# Substitutions in a minibinder against a TerB family tellurite resistance protein

Target, a TerB family protein from Pseudomonadota (possibly a single domain of it): MFESVAAFVERKIKPQRETPDDDHIMHLATAVLLLEVSRADFDVQEEELRTIVSALAERFRFSEQEVQGLVDLALTEQEHHVSIYPFVKVINDGCTPEEKKRLLLDLWKTAYADRRLDKYEEYQIRKIADLLYLPHSTFIQTKLEVQQGLD

Starting minibinder, 90 residues: SSEEFEASFSPQMKIAAGHIRGILRQFRIVQADYKRAVKAYVDEIDARGADKISDEEIDRRFDEIEEEARRRRNEATQIGLDQADAVVAQ

Computed backbone of the complex, before any changes:
Amino acid sequence: MFESVAAFVERKIKPQRETPDDDHIMHLATAVLLLEVSRADFDVQEEELRTIVSALAERFRFSEQEVQGLVDLALTEQEHHVSIYPFVKVINDGCTPEEKKRLLLDLWKTAYADRRLDKYEEYQIRKIADLLYLPHSTFIQTKLEVQQGLD
Amino acid sequence: SSEEFEASFSPQMKIAAGHIRGILRQFRIVQADYKRAVKAYVDEIDARGADKISDEEIDRRFDEIEEEARRRRNEATQIGLDQADAVVAQ
Repeated sequence: MFESVAAFVERKIKPQRETPDDDHIMHLATAVLLLEVSRADFDVQEEELRTIVSALAERFRFSEQEVQGLVDLALTEQEHHVSIYPFVKVINDGCTPEEKKRLLLDLWKTAYADRRLDKYEEYQIRKIADLLYLPHSTFIQTKLEVQQGLD
Repeated sequence: SSEEFEASFSPQMKIAAGHIRGILRQFRIVQADYKRAVKAYVDEIDARGADKISDEEIDRRFDEIEEEARRRRNEATQIGLDQADAVVAQ
């Protein structure tokens, strides 16, 4: 069974709304986003695979069930297929700017865990900050805060 | 597993699965080239000094590398679909 990142977040976070620990939700979100950043892999989403399969299906006149079967096969053969966009949507819909800033701090802390950050990881964190609608000043502030904590 | 899914496929679905695998094989080649281009630019940044390159230029260069990878994936997809057209027409 392959599960999208968005479905995983909704299953683990939203049904546990009576759980008091907002930090747990933010750590899960941070771990998911950082996994995408550190792999340096292109993102082949289920929606992108469905578009390809649907184009083939028009040529072979496949039913929707057959299309889904081919999508499932393609997803199963992907070692890593992660989309951040549904996850970003959940965060934008559910988090305040202050909560997003804390997520960004956690991204930096995780990226600096081995005390080295290459410019590609920084670029990816900058793109995530943009997707979360955080100002560039917040991106700079959070980076500096984590760097100063590494003494 | 993919083998379990494919066991129930019609002969035409198995042909389509082959085209999908061909497209995804090309995607893996594009991904390997993407990783090489990213590493090459990181090495260039390190050689020049990161404080000598603006964040805007860094973003532009990585965006270009990503856009080239996306362009090549779209091209591989279209070639695969054209090959499927040729098979269906026969």

The site was mostly helical. On the target, Leu49, Ile52, Leu56, Phe60, Phe62, Leu70 and Leu73 formed a hydrophobic surface, bordered by Arg59, Glu66 and Glu77. The binder also reached past target Phe42 to a patch of tyrosines and basic residues: Lys119, Tyr120, Tyr123, Arg126 and Lys127.

All structures and binding effects here were computed, not measured. Each mutant was compared with the parent sequence, meaning the best design at that point, and its substitutions were judged together.

## F9Y + A84W

Predicted affinity was lower. Binder Phe9 had rested on target Gly69, Leu70 and Leu73, while binder Ala84 lay just beside target Leu56, Arg59 and Phe60. A hydroxyl among leucines or an oversized indole could have been responsible, but the mutant gave no reliable complex to inspect.

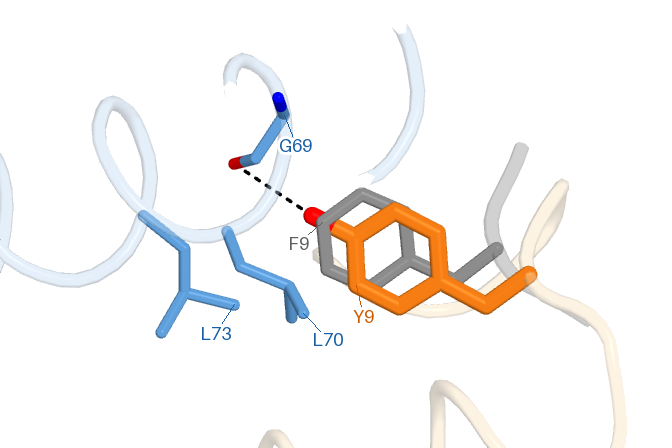
F9Y beside target Gly69, Leu70 and Leu73, with the old side chain gray, the new one orange and target residues blue. Here and below, any dashes link polar atoms that lie close in one sampled model; some don't hold up in repeat predictions, and the text doesn't count them.

## Q31K + R73F

This pair was predicted to be neutral and was not kept. Binder Gln31 had touched target Phe42, whereas Lys31 found no lasting partner. Binder Phe73 lay against Phe42 as the arginine had. That target ring also lost binder Phe27 but gained Tyr34 and Glu66, so the changes may have balanced.

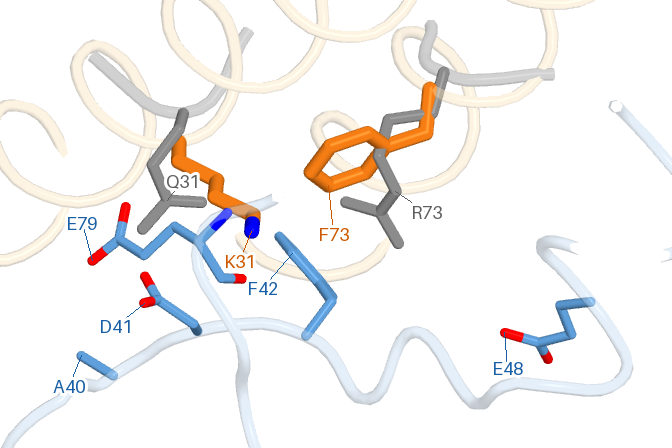
Q31K + R73F near target Asp41, Phe42 and Glu48.

## I58Q + A84I

Computed binding went down sharply, and the binder could not be placed with confidence. Glutamine made binder position 58 polar where isoleucine had packed against target Lys119. Ile84 may have crowded target Leu56, Arg59 and Phe60, which would also fit the earlier tryptophan result.

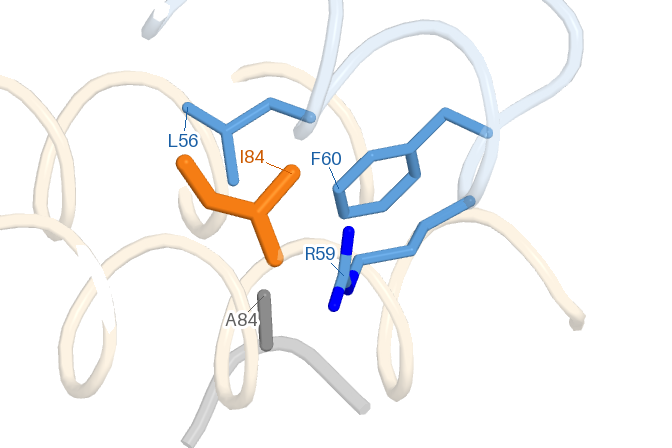
A84I with target Leu56, Arg59 and Phe60.

## F5I + Y34F

The mutant scored above the parent sequence and replaced it. In binder helix 1, Ile5 kept the contacts with target Asp72 and Thr76 and added Leu73. In helix 2, position 34 gave up its hydrogen bond to target Tyr120 and packed against Tyr123 instead. Binder Ser2 also lost its hydrogen bond to target Glu77. Better nonpolar packing plausibly outweighed both losses.

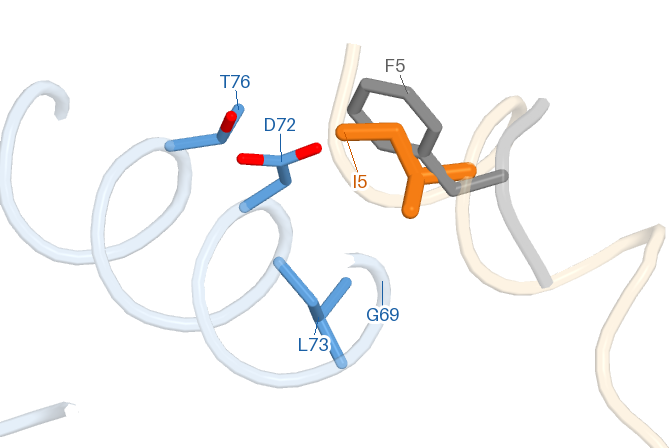
F5I with target Asp72, Leu73 and Thr76.

## Q31L + V88Y

The predicted effect was negative. Binder position 31 moved from target Phe42 to Arg39. Binder Tyr88 hydrogen-bonded to the backbone of target Arg59 but lacked valine's contact with Phe60. The binder shifted, and its Ile5, Leu24 and Phe34 lost packing that new contacts apparently did not repay.

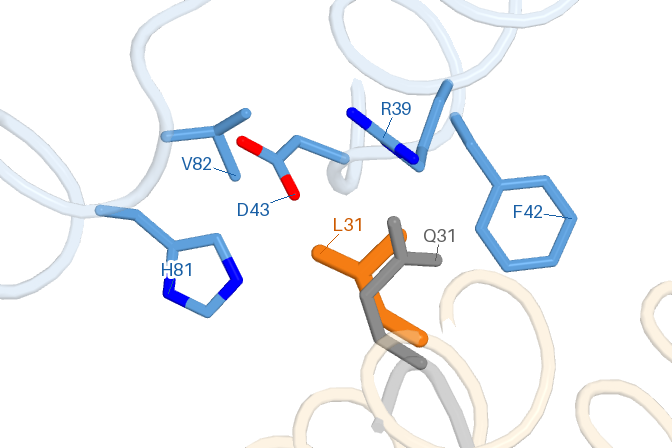
Q31L with target Arg39, Phe42 and Asp43.

## V42F + V88D

These substitutions were predicted to be deleterious. The binder's new Phe42 extended valine's contact with target Lys119 to Glu122 and Tyr123. Binder Asp88, however, let go of target Arg59 and Phe60 and formed no steady salt bridge. Losing that nonpolar contact was a likely cost.

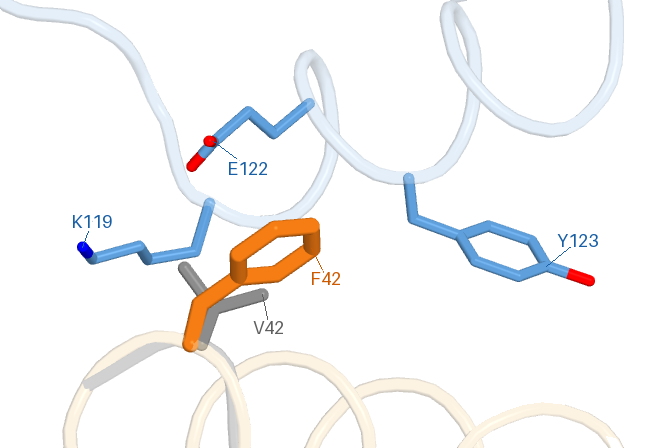
V42F with target Lys119, Glu122 and Tyr123.

## Q12M + L81Q

Computed binding went down. Binder Met12 added target Phe60 to the existing Phe62 contact. Binder Leu81 had covered target Ala55, Leu56 and Arg59, with a backbone hydrogen bond to Arg59, but Gln81 kept only the Arg59 packing. A polar amide probably suited this surface poorly.

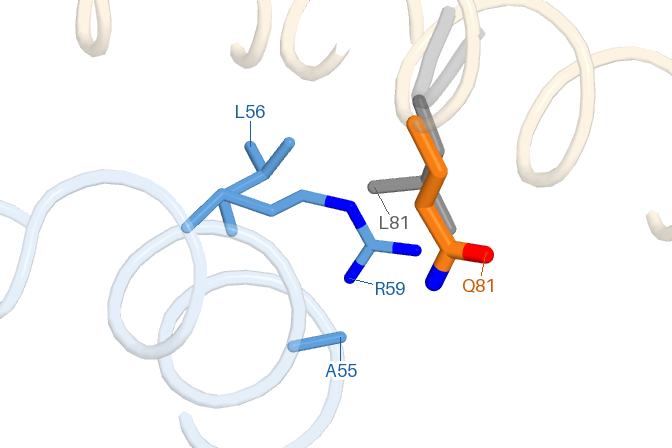
L81Q with target Ala55, Leu56 and Arg59.

## V42W + L81W

Predicted affinity was about the same, so the parent sequence stayed. Binder Trp81 preserved leucine's contacts and added packing and a hydrogen bond at target Ile52. Binder Trp42 hydrogen-bonded to the backbone of target Lys119 and reached Glu122 and Tyr123. Both positions accommodated bulk, though the contacts did not explain the lack of gain.

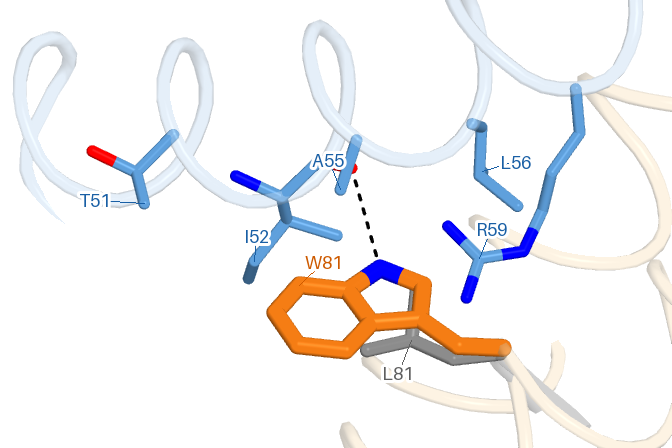
L81W with target Ile52, Ala55, Leu56 and Arg59.

## M13R + R21N

This mutant scored below the parent sequence. Binder Arg13 retained methionine's packing on target Phe62 and Glu66 and formed a salt bridge with the latter. The short, neutral Asn21 lost the binder's salt bridge to target Glu77, suggesting that the two bridges were not interchangeable.

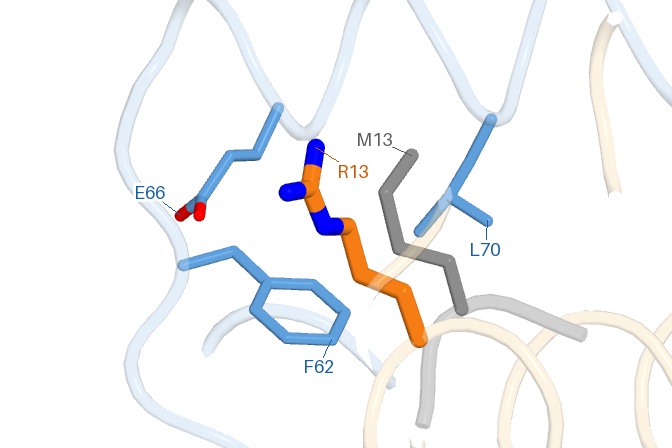
M13R with target Phe62, Glu66 and Leu70.

## E66N + T77D

The pair lowered predicted affinity. Binder Glu66 had hydrogen-bonded to target Tyr123, whereas Asn66 met target Leu35 in a shifted complex. Binder Asp77, like the threonine, only grazed target Ile52, but placed a charge near it. Lost packing on target Leu49, Thr76 and Tyr123 may also have contributed.

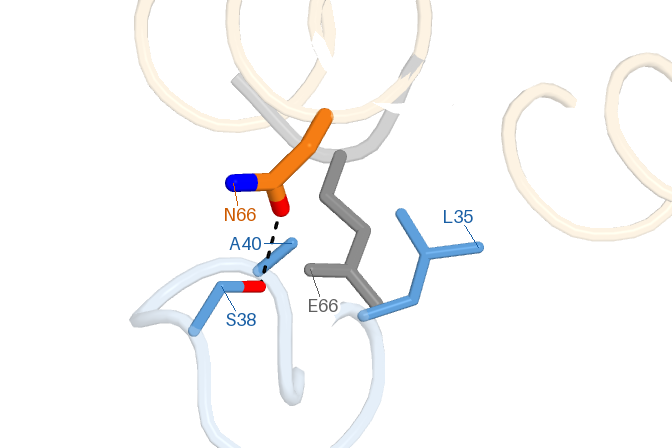
E66N with target Leu35, Ser38 and Ala40.

## E66D + R73K

Computed binding was essentially unchanged, and neither substitution was kept. Binder position 66 exchanged its hydrogen bond to target Tyr123 for a salt bridge with Lys127, while binder position 73 lost its bridge to target Glu48. Both charges were conserved, and gain and loss may have cancelled.

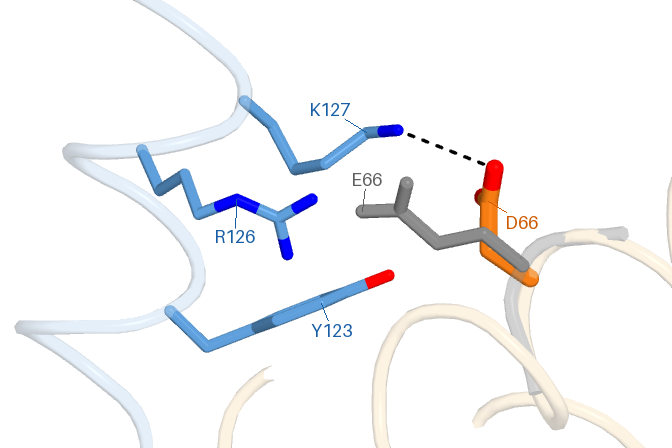
E66D with target Tyr123, Arg126 and Lys127.

## Q12F + M13Y

The predicted effect was strongly negative. Binder Gln12 and Met13 had both leaned on target Phe62, with Met13 also reaching Glu66. Adjacent rigid rings may not have fitted where flexible chains had, although the modelled complex was too uncertain to confirm this.

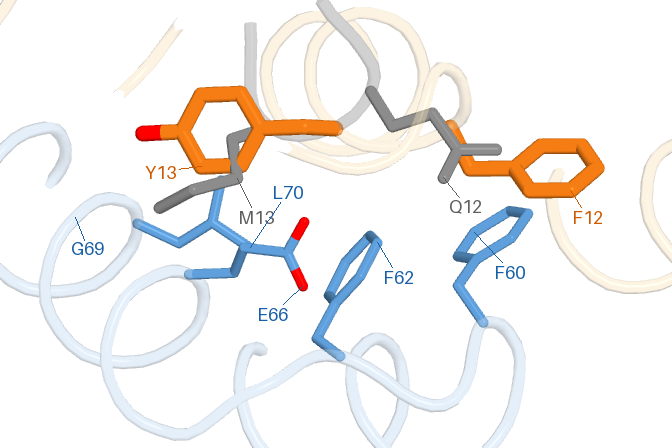
Q12F + M13Y near target Phe60, Phe62 and Glu66.

## S2R + F9V

This mutant scored far below the parent sequence, with no dependable binding geometry. Binder Ser2 had touched target Glu77, and what arginine did there was unclear. Valine at binder position 9 was probably too short to cover target Gly69, Leu70 and Leu73. With the tyrosine result, this suggested a preference for a large, fully nonpolar side chain.

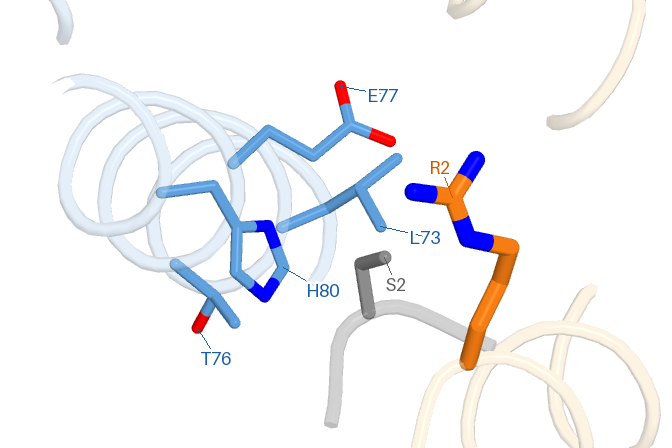
S2R with target Leu73, Thr76 and Glu77.

## R21Q + F34L

Predicted affinity was much lower. The substitutions removed the binder charge that had paired with target Glu77 and the ring that had packed against target Tyr123. Either could have mattered, and no trustworthy structure emerged to show the new contacts.

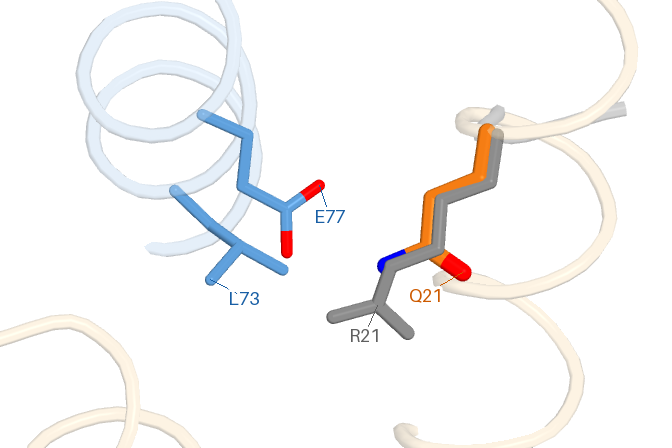
R21Q with target Leu73 and Glu77.

## I20V + L81E

The combination was predicted to be deleterious. Binder Ile20 had packed against target Val53, Leu56 and Leu70, but the smaller valine only skimmed that region. Binder Glu81 hardly reached target Ala55 and Leu56 and lost Arg59 despite their opposite charges. Both substitutions appeared to loosen the hydrophobic interface.

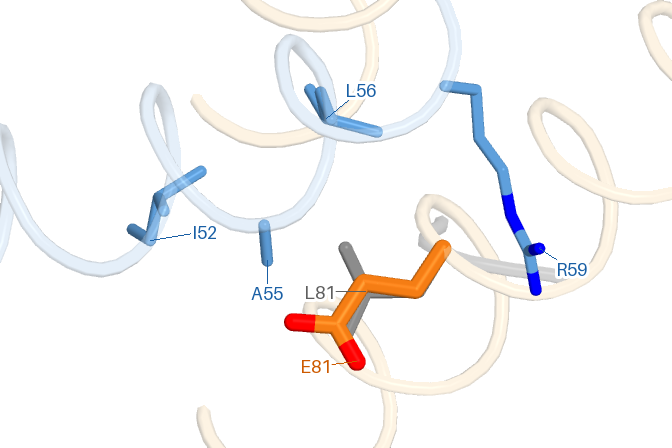
L81E with target Ala55, Leu56 and Arg59.

## E6T + R21Y

Computed binding fell. Binder Thr6 removed a negative charge near target Glu77 and touched Leu73. Binder Tyr21 lay against both of those residues but could not replace arginine's salt bridge. As with asparagine and glutamine, the missing positive charge was a plausible cause.

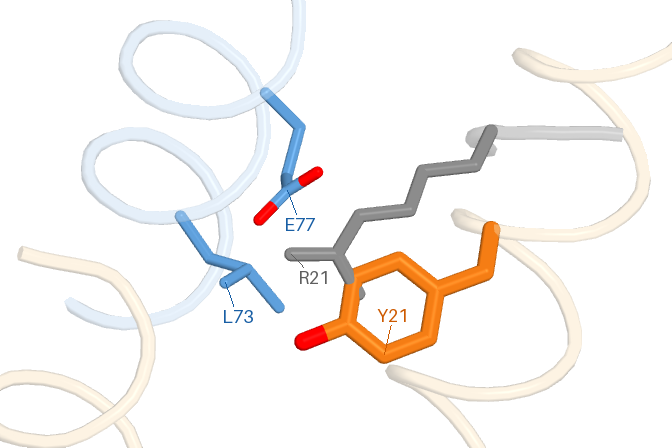
R21Y with target Leu73 and Glu77.

## Q31F + V42M

This pair was predicted to be beneficial and was carried forward. Where binder Gln31 had contacted only target Phe42, Phe31 also reached Asp41 and Tyr120. Binder Met42 kept target Lys119 and added Glu122. A ring at position 31 may have suited its aromatic neighbors better than lysine or leucine had, though methionine could share the credit.

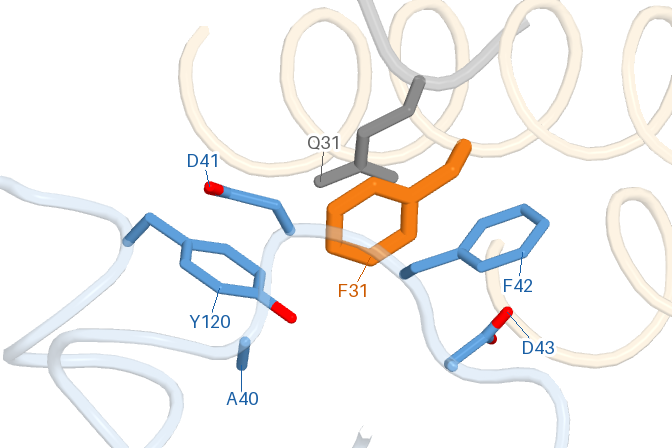
Q31F with target Asp41, Phe42 and Tyr120.

## F27I + D59Y

Computed binding went up, and the mutant became the parent sequence. Binder Asp59 had formed a salt bridge with target Arg126 but sat close to target Asp130. Tyr59 removed that like-charge pairing and packed against target Tyr123, Arg126 and Phe139. Binder Ile27 only brushed target Phe42, Val44 and Ile52, which phenylalanine had covered. The tyrosine seemed the likelier source of the gain, although the binder's Leu24 and Arg28 also found new contacts.

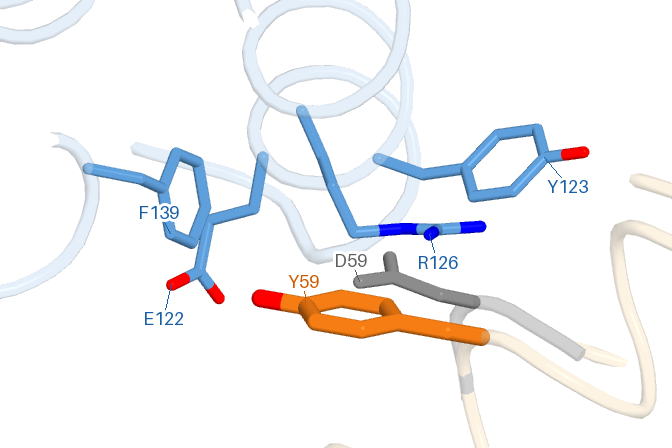
D59Y with target Tyr123, Arg126 and Phe139.

## F5I + F27I + Q31F + Y34F + V42M + D59Y

The best design combined these substitutions and scored far above the start: SSEEIEASFSPQMKIAAGHIRGILRQIRIVFADFKRAVKAYMDEIDARGADKISDEEIYRRFDEIEEEARRRRNEATQIGLDQADAVVAQ

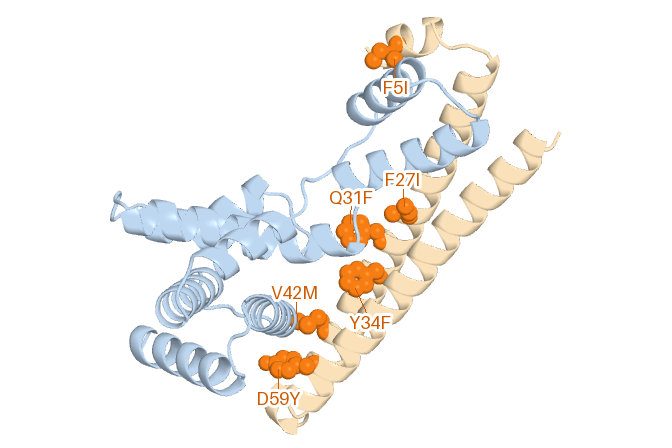
The whole final complex, with the target pale blue, the binder pale orange and side chains that differ from the start as orange spheres.

## What this target wants from a binder

The predictions favored close nonpolar coverage of the target's hydrophobic surface. In the confidently modelled final complex, binder Ile5 and Phe9 covered target Leu73, binder Ile20 and Leu81 met Leu56, and binder Val88 met Phe60. They also favored binder Arg21 opposite target Glu77, since every mutant that replaced it scored lower.

Around target Phe42 and the Lys119 to Arg126 patch, the preferred binder carried aromatic rings at 31, 34 and 59 and methionine at 42. Binder position 73 appeared tolerant, and 42 and 81 had room for tryptophan.

The predictions argued against polar or acidic side chains at binder position 81, aspartate or tyrosine at 88, smaller residues at 9 and 20, tyrosine at 9, added bulk at 84, and paired aromatics at 12 and 13. Because substitutions came in pairs, each positional preference remains an inference.